# Antibody Fv design against a Pezizales late endosomal/lysosomal adaptor and MAPK and MTOR activator 5

Target sequence: MDPSAITRFLDGVMASPSVSGAILINAQDGLCLGATGKAREDDAPQLLVASRKACDQDGVGCVQIRGGKVSLQLGEKVLVGVFKDV

Starting Fv: VH: QVQLVQSGAEVKKPGSSVKVSCKVSGGTFTSGSINWVRQAPGQGLEWMGRINPDTGNTNYAQKFQGRVTITADESTSTAYMELSSLRSEDTAVYYCARGDLRVIIYIWGQGTMVTVSS VL: DIQMTQSPSSLSASVGDRVTITCQASQDIYGALNWYQHKPGKAPNLLISDADTLQTGVPSRFSGSGSGTHFTFTISSLQPEDIATYYCQHWDSKAQLTFGQGTKLEIK

This is the structural model for those sequences.
Amino acid sequence: MDPSAITRFLDGVMASPSVSGAILINAQDGLCLGATGKAREDDAPQLLVASRKACDQDGVGCVQIRGGKVSLQLGEKVLVGVFKDV
Amino acid sequence: QVQLVQSGAEVKKPGSSVKVSCKVSGGTFTSGSINWVRQAPGQGLEWMGRINPDTGNTNYAQKFQGRVTITADESTSTAYMELSSLRSEDTAVYYCARGDLRVIIYIWGQGTMVTVSS
Amino acid sequence: DIQMTQSPSSLSASVGDRVTITCQASQDIYGALNWYQHKPGKAPNLLISDADTLQTGVPSRFSGSGSGTHFTFTISSLQPEDIATYYCQHWDSKAQLTFGQGTKLEIK
């Protein structure tokens, strides 16, 4: 995925109400593809580990990191994390 | 079930290059990463780099940046690691290793001994 | 750069002993840490992923724990076939992998 496509994707996620951060992670190798808002690139390892424990069979999960709630969507190739204001 | 079969042992002179092959059989070649890890005599495991065979993207350990090139050929389901400007301290067993979609390396090749001596 | 430090570098123990190996990271790695067994003449073998998840087919005497910077690998009752070198391994947000230096385990 090229850098501008990643930016457009993350900007789209950030447009939703109550979203304070977004992160996109390569699920095959753990590389952080982009992070914005409250999300940090260095959140990627923790979020990928958490997705293996918290996501259901549809790849949907939710965890807390750094005191914030993060919604997870684990796909075949990518993991999306959405930080929400609570 | 996935298996990784590596090319045979090699003896090389300092300053030359070596190219080790890693054939993946079983499973889907592009569904996971191919990593290269080496172990010098009496030393620990050392990660050298990885290729994502689906995208062709590579990631190299800083120590080997500029000397290592990792490639993949989907048509033959084979990954390659080439190490240039060989020195005696590059004498090691070189492993290819398959990572799953979640960065867990669980399947290893048999190893390839590379000896660098004058 | 995250550095992984294992201790001890070598260990000698008797059959039936409880064996403990530690791995410390130079900074918080949360739970992004795996444990491998490497027997002479064989390829390394993944035992534990994500600090505490035992791999399928691995005997229950093996376990892992920890988070943050301090991680522990335990063999509850050492068996003769457990002679090996054990490695912790971390991965970061740039998908760089780092192995600890290893712990060589021998039977007294």

The site spans the target's A27–C32 loop, a helical stretch from E41 to K53, and E76 and K77. Binder residues carry H: (heavy) or L: (light) and are numbered sequentially along each chain; target residues have no prefix. All structures and outcomes here come from computation, not experiment.

## H:D100Y and L:S93V

If these edits are made, the binder is predicted to bind far worse than the starting design. No reliable pose emerges. H:D100 only grazes Q28, but L:S93 hydrogen-bonds to D42 and pairs backbones with C32. Valine lacks serine's hydroxyl, a plausible cost, though the bulky tyrosine may also matter.

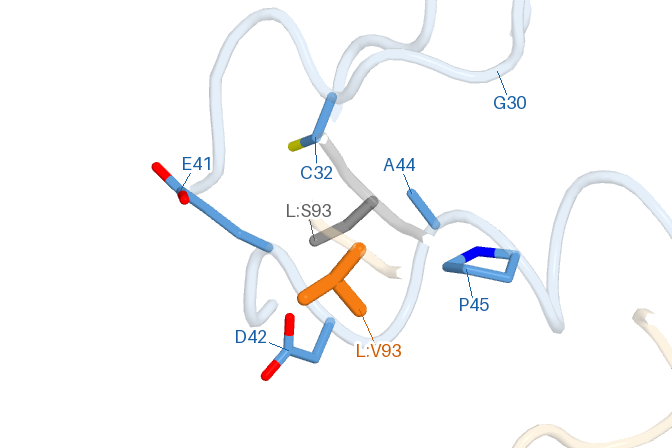
L:S93V overlaid on the earlier pose near C32, D42 and P45, with the old side chain gray, the new orange and the target blue. Throughout, dashed lines are the polar contacts of just the one model drawn; the text counts only contacts that most of the models share.

## H:N57S and H:I104P

H:N57S with H:I104P on the target: probable large improvement. Neither new residue touches the target steadily, and H:I104's contact with R52 disappears. H:R102 trades a hydrogen bond to R52 for one to the L74 backbone. Proline may favorably stiffen CDR-H3, but the contacts do not explain the gain. Both edits carry forward.

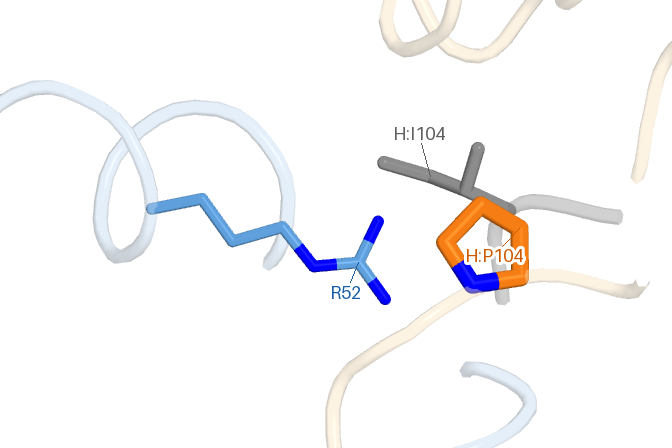
H:I104P beside R52.

## H:G99D and L:L97W

With these edits in place, the binder is predicted to outbind the best design so far. H:D99 only brushes Q28 and D29, and L:97 stays clear of the target. H:R102 lets go of L74, but H:S33 gains a hydrogen bond to D29 and H:L101 pairs backbones with Q28. The benefit therefore seems indirect, perhaps from better-seated loops. Both edits carry forward.

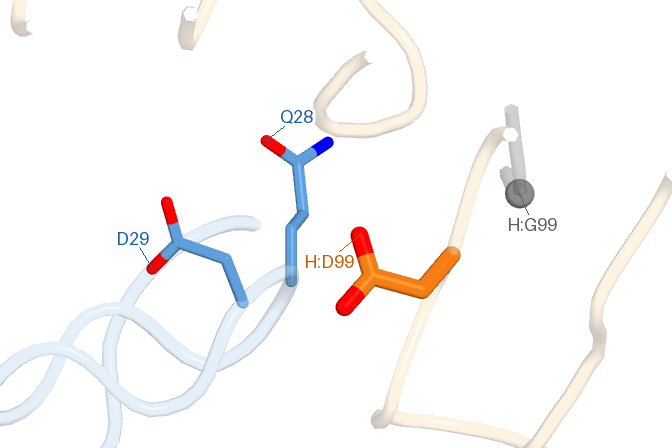
H:G99D near Q28 and D29.

## L:Y30S and L:A32R

The binder with this pair should bind far less avidly than the best design so far, by prediction. Serine gives up most of the tyrosine's contact with Q46, while arginine presses against P45 and V49, which alanine merely skims. H:S33 loses D29. Either the missing ring or crowding at the helix could be responsible.

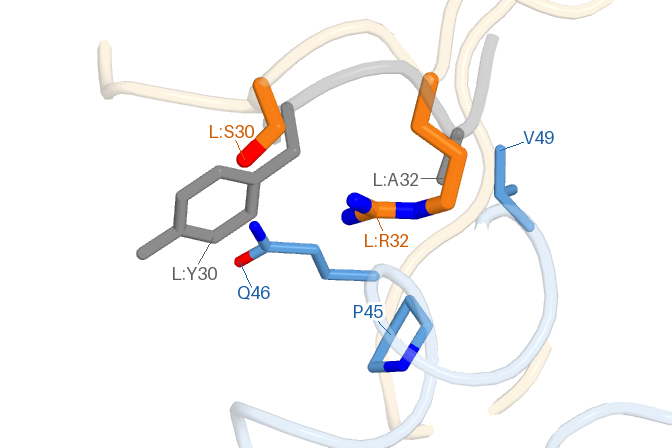
L:A32R and L:Y30S facing P45, Q46 and V49.

## L:Y30F and L:G31E

Predicted affinity class for this pair: essentially unaltered. Phenylalanine rests against Q46 as tyrosine does, suggesting that the hydroxyl is dispensable. Glutamate, like glycine, hardly reaches V49. Neither edit is kept.

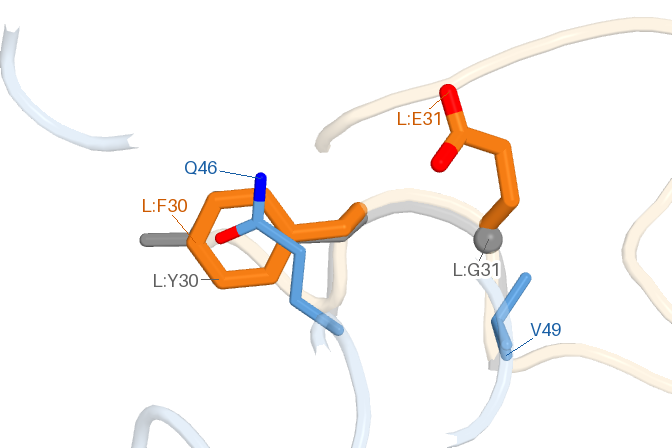
L:Y30F and L:G31E near Q46 and V49.

## H:L101S and L:A32L

If these edits are made, the binder is expected to bind far worse. Serine keeps H:L101's backbone bonds to Q28 and R52 but no longer packs against Q28. L:L32 adds bulk against P45, Q46 and V49, and the L:D52–K53 salt bridge breaks. Enlarging L:32 may again displace the helix, though the smaller H:101 could also hurt. Both edits are dropped.

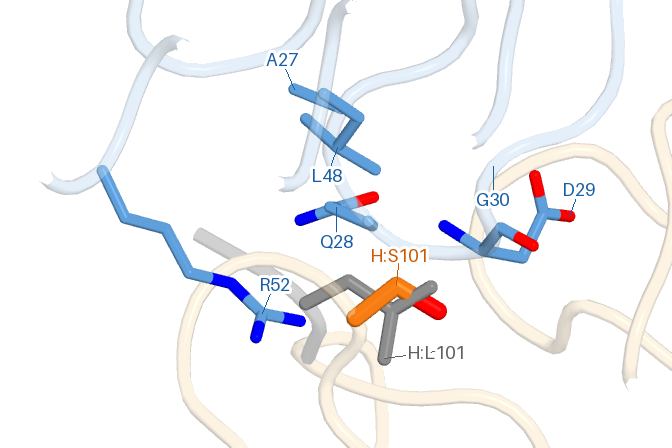
H:L101S among Q28, D29, L48 and R52.

## H:V103S and L:D92A

H:V103S with L:D92A on the target: probable large impairment. Both go from marginal to closer contact, with a backbone hydrogen bond from H:S103 to R52 and L:A92 against P45. However, H:S31 loses Q28 and H:S33 loses D29, which H:N52 picks up. The weakened CDR-H1 grip may outweigh the gains, and neither edit stays.

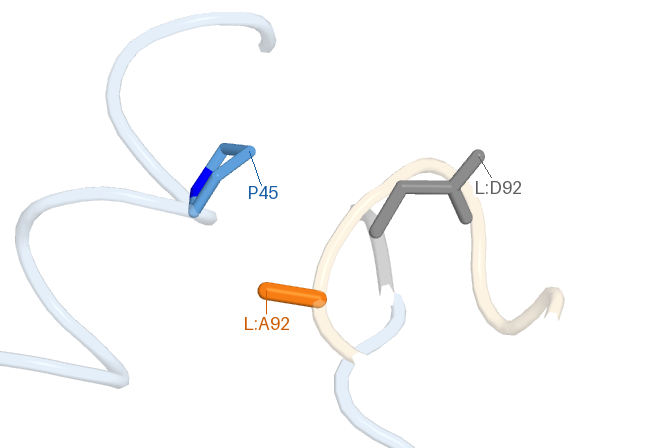
L:D92A beside P45, with the old binder overlaid on the new pose.

## H:L101I and L:Y30Q

With these edits in place, the binder is predicted to fall far short of the best design so far. Isoleucine still reaches D29 and L48 but loses leucine's packing and backbone bond with Q28, perhaps because it branches closer to the main chain. Glutamine adds a hydrogen bond to Q46 but removes the aromatic ring. The pair is discarded.

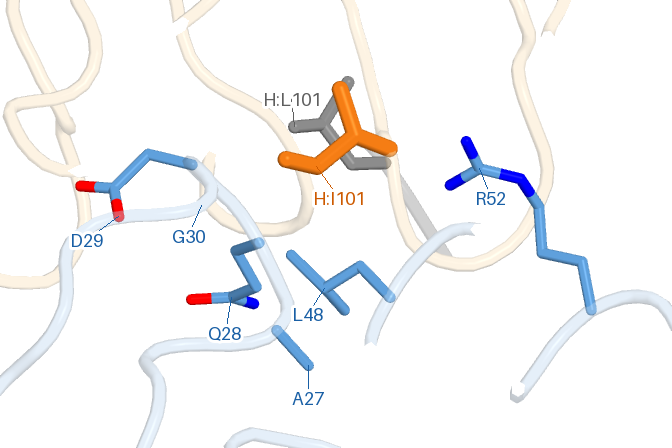
H:L101I among Q28, D29, G30, L48 and R52.

## H:S31L and L:D92N

This binder is expected to bind about as avidly as the best design so far. H:31 bonds to Q28 through its backbone, which leucine preserves. Asparagine grazes G30 and P45 just as aspartate does, so the charge seems unnecessary. Neither edit is adopted.

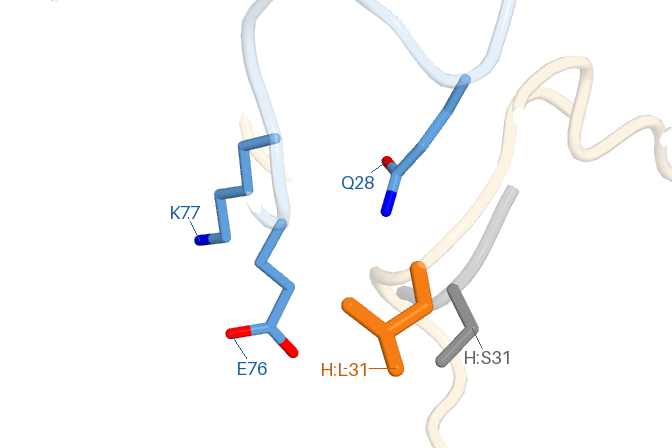
H:S31L near Q28, E76 and K77.

## H:G32E and H:R102P

Predicted affinity class for this pair: severely compromised. H:R102 pairs backbones with A27 and hydrogen-bonds to the E76 backbone. Proline, with neither a backbone NH nor a long side chain, loses steady contact altogether. H:E32 leans on Q28, which glycine only brushes, while H:L101 loses its Q28 backbone bond and its packing with D29 and L48. Either edit could unseat CDR-H3, and both are dropped.

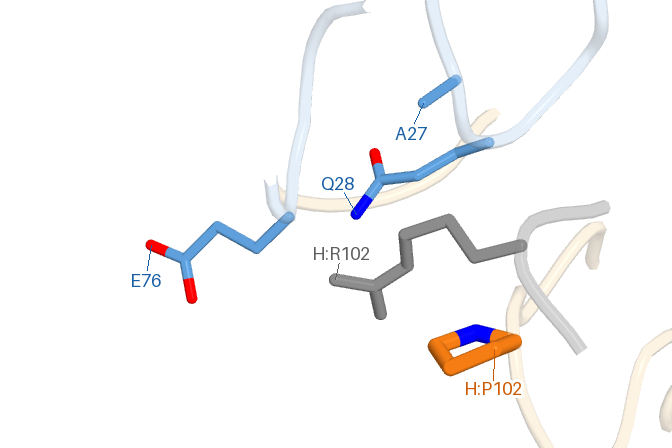
H:R102P beside A27, Q28 and E76.

## H:L101K and L:D92Y

If these edits are made, the binder is predicted to bind far worse. The model finds no dependable pose. Lysine would put a positive charge where leucine meets L48, close to R52, and tyrosine may be too large beside G30 and P45. Neither is kept.

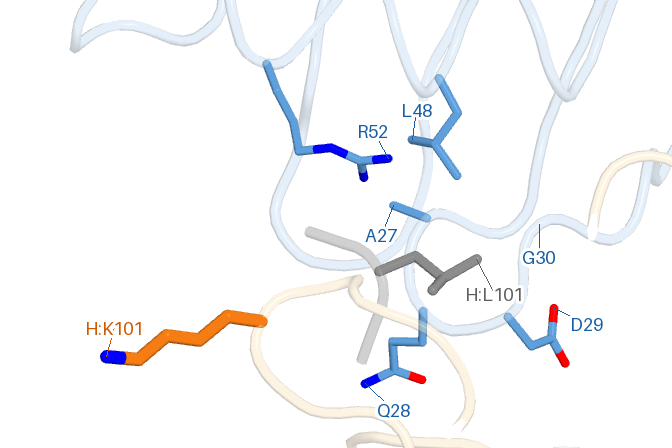
H:L101K overlaid on the earlier pose near Q28, D29, L48 and R52.

## H:S33T and L:D92S

H:S33T with L:D92S on the target: probable large impairment. Threonine still touches D29 but loses serine's hydrogen bond, and the backbone bonds from H:S31 and H:L101 to Q28 also go. L:S92 only skims P45. The extra methyl at H:33 may disturb a tight fit, though its effect is not isolated. Both edits are discarded.

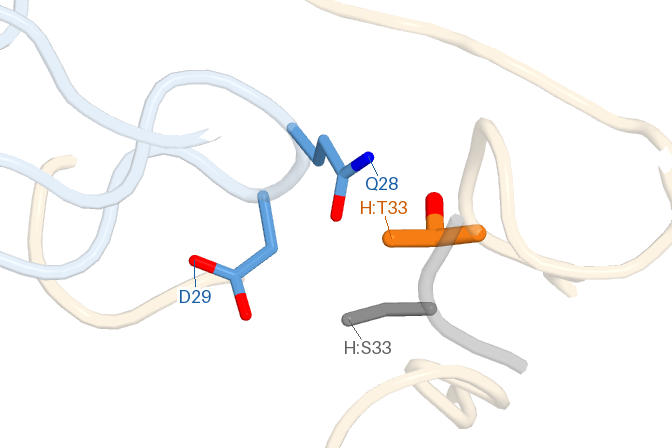
H:S33T beside Q28 and D29.

## H:S33R and H:D100L

With this pair in place, the binder is predicted to badly underperform the best design so far. Despite its complementary charge, arginine leaves D29 and bonds to the Q28 backbone. The H:R50–D29 salt bridge vanishes, as do the Q28 bonds of H:S31 and H:L101. H:100 shifts its faint contact from A27 and Q28 to R52. Arginine may simply be too long here; neither edit stays.

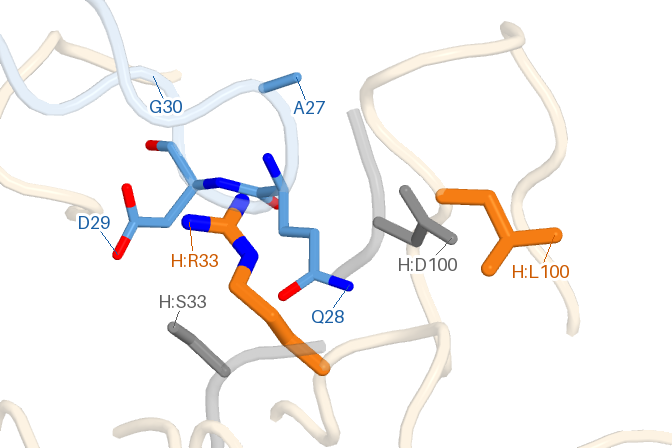
H:S33R and H:D100L around A27–G30.

## H:L101Y and L:W91L

This binder is expected to bind less avidly than the best design so far. Tyrosine retains D29 and R52 but loses Q28 and L48. L:W91 covers G30, P45, L48 and V49, whereas leucine makes only glancing contacts. Both edits withdraw cover from L48, a likely cost, and both are dropped.

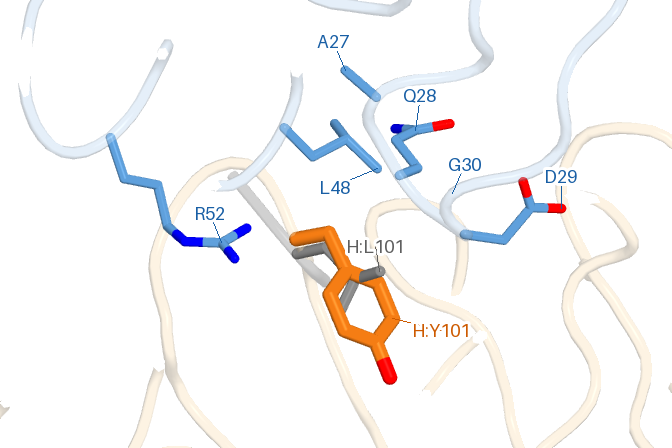
H:L101Y among Q28, D29, L48 and R52.

## H:T30S and H:V103R

Predicted affinity class for this pair: about the same. H:30 hardly touches Q28 and H:103 hardly touches R52, before or after. The arginine probably avoids R52's like charge by pointing elsewhere. Neither edit is adopted.

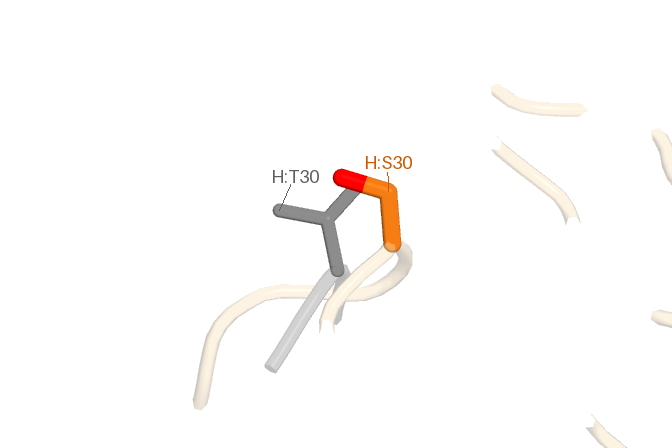
H:T30S, with no target residue close enough to draw.

## H:S33P and L:D92E

If these edits are made, the binder is predicted to bind far worse. Proline has no hydroxyl for D29 and lies against Q28 instead. L:E92 makes no lasting contact, and L:W91 slides from G30 and P45 toward R52. This suggests a shifted interface, and neither edit is kept.

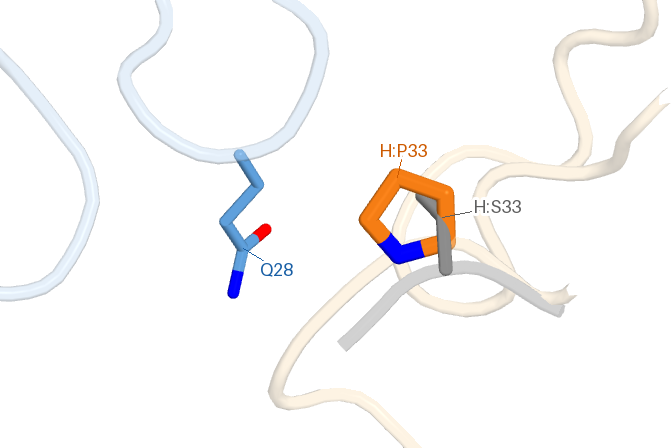
H:S33P beside Q28, with the old binder overlaid on the new pose.

## The overall best design

The best design carries H:N57S, H:G99D, H:I104P and L:L97W, and is predicted to bind far better than the start. Its modelled interface is confident, and H:P104 now rests against R52.

Final Fv: VH: QVQLVQSGAEVKKPGSSVKVSCKVSGGTFTSGSINWVRQAPGQGLEWMGRINPDTGSTNYAQKFQGRVTITADESTSTAYMELSSLRSEDTAVYYCARDDLRVPIYIWGQGTMVTVSS VL: DIQMTQSPSSLSASVGDRVTITCQASQDIYGALNWYQHKPGKAPNLLISDADTLQTGVPSRFSGSGSGTHFTFTISSLQPEDIATYYCQHWDSKAQWTFGQGTKLEIK

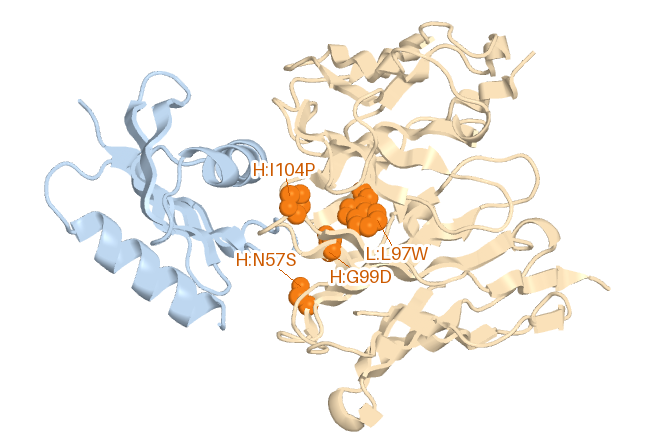
The final complex, with the target pale blue, the binder pale orange and changed side chains as orange spheres.

## What this target wants

The predictions favor a close grip on the A27–D29 loop: a small hydroxyl at H:33 and a positive H:R50 for D29, backbone bonds from H:31 and H:L101 to Q28, and H:R102 spanning A27 and E76. At H:101, leucine looks best suited to reaching both Q28 and L48.

On the helix, they favor tryptophan at L:91, an aromatic ring at L:30, a small L:32 and serine at L:93 for D42. Acidic L:D50, L:D52 and H:D54 complement R52, K53 and K77, though they are untested by editing.

The predictions argue against replacing H:S33 or H:L101, enlarging L:A32, or putting proline at H:102. At L:92, only asparagine appears in a variant that holds its ground. Every step pairs two edits, so these individual preferences remain inferences. The predicted gains come from positions with little direct contact, which may help seat the residues that carry the interface.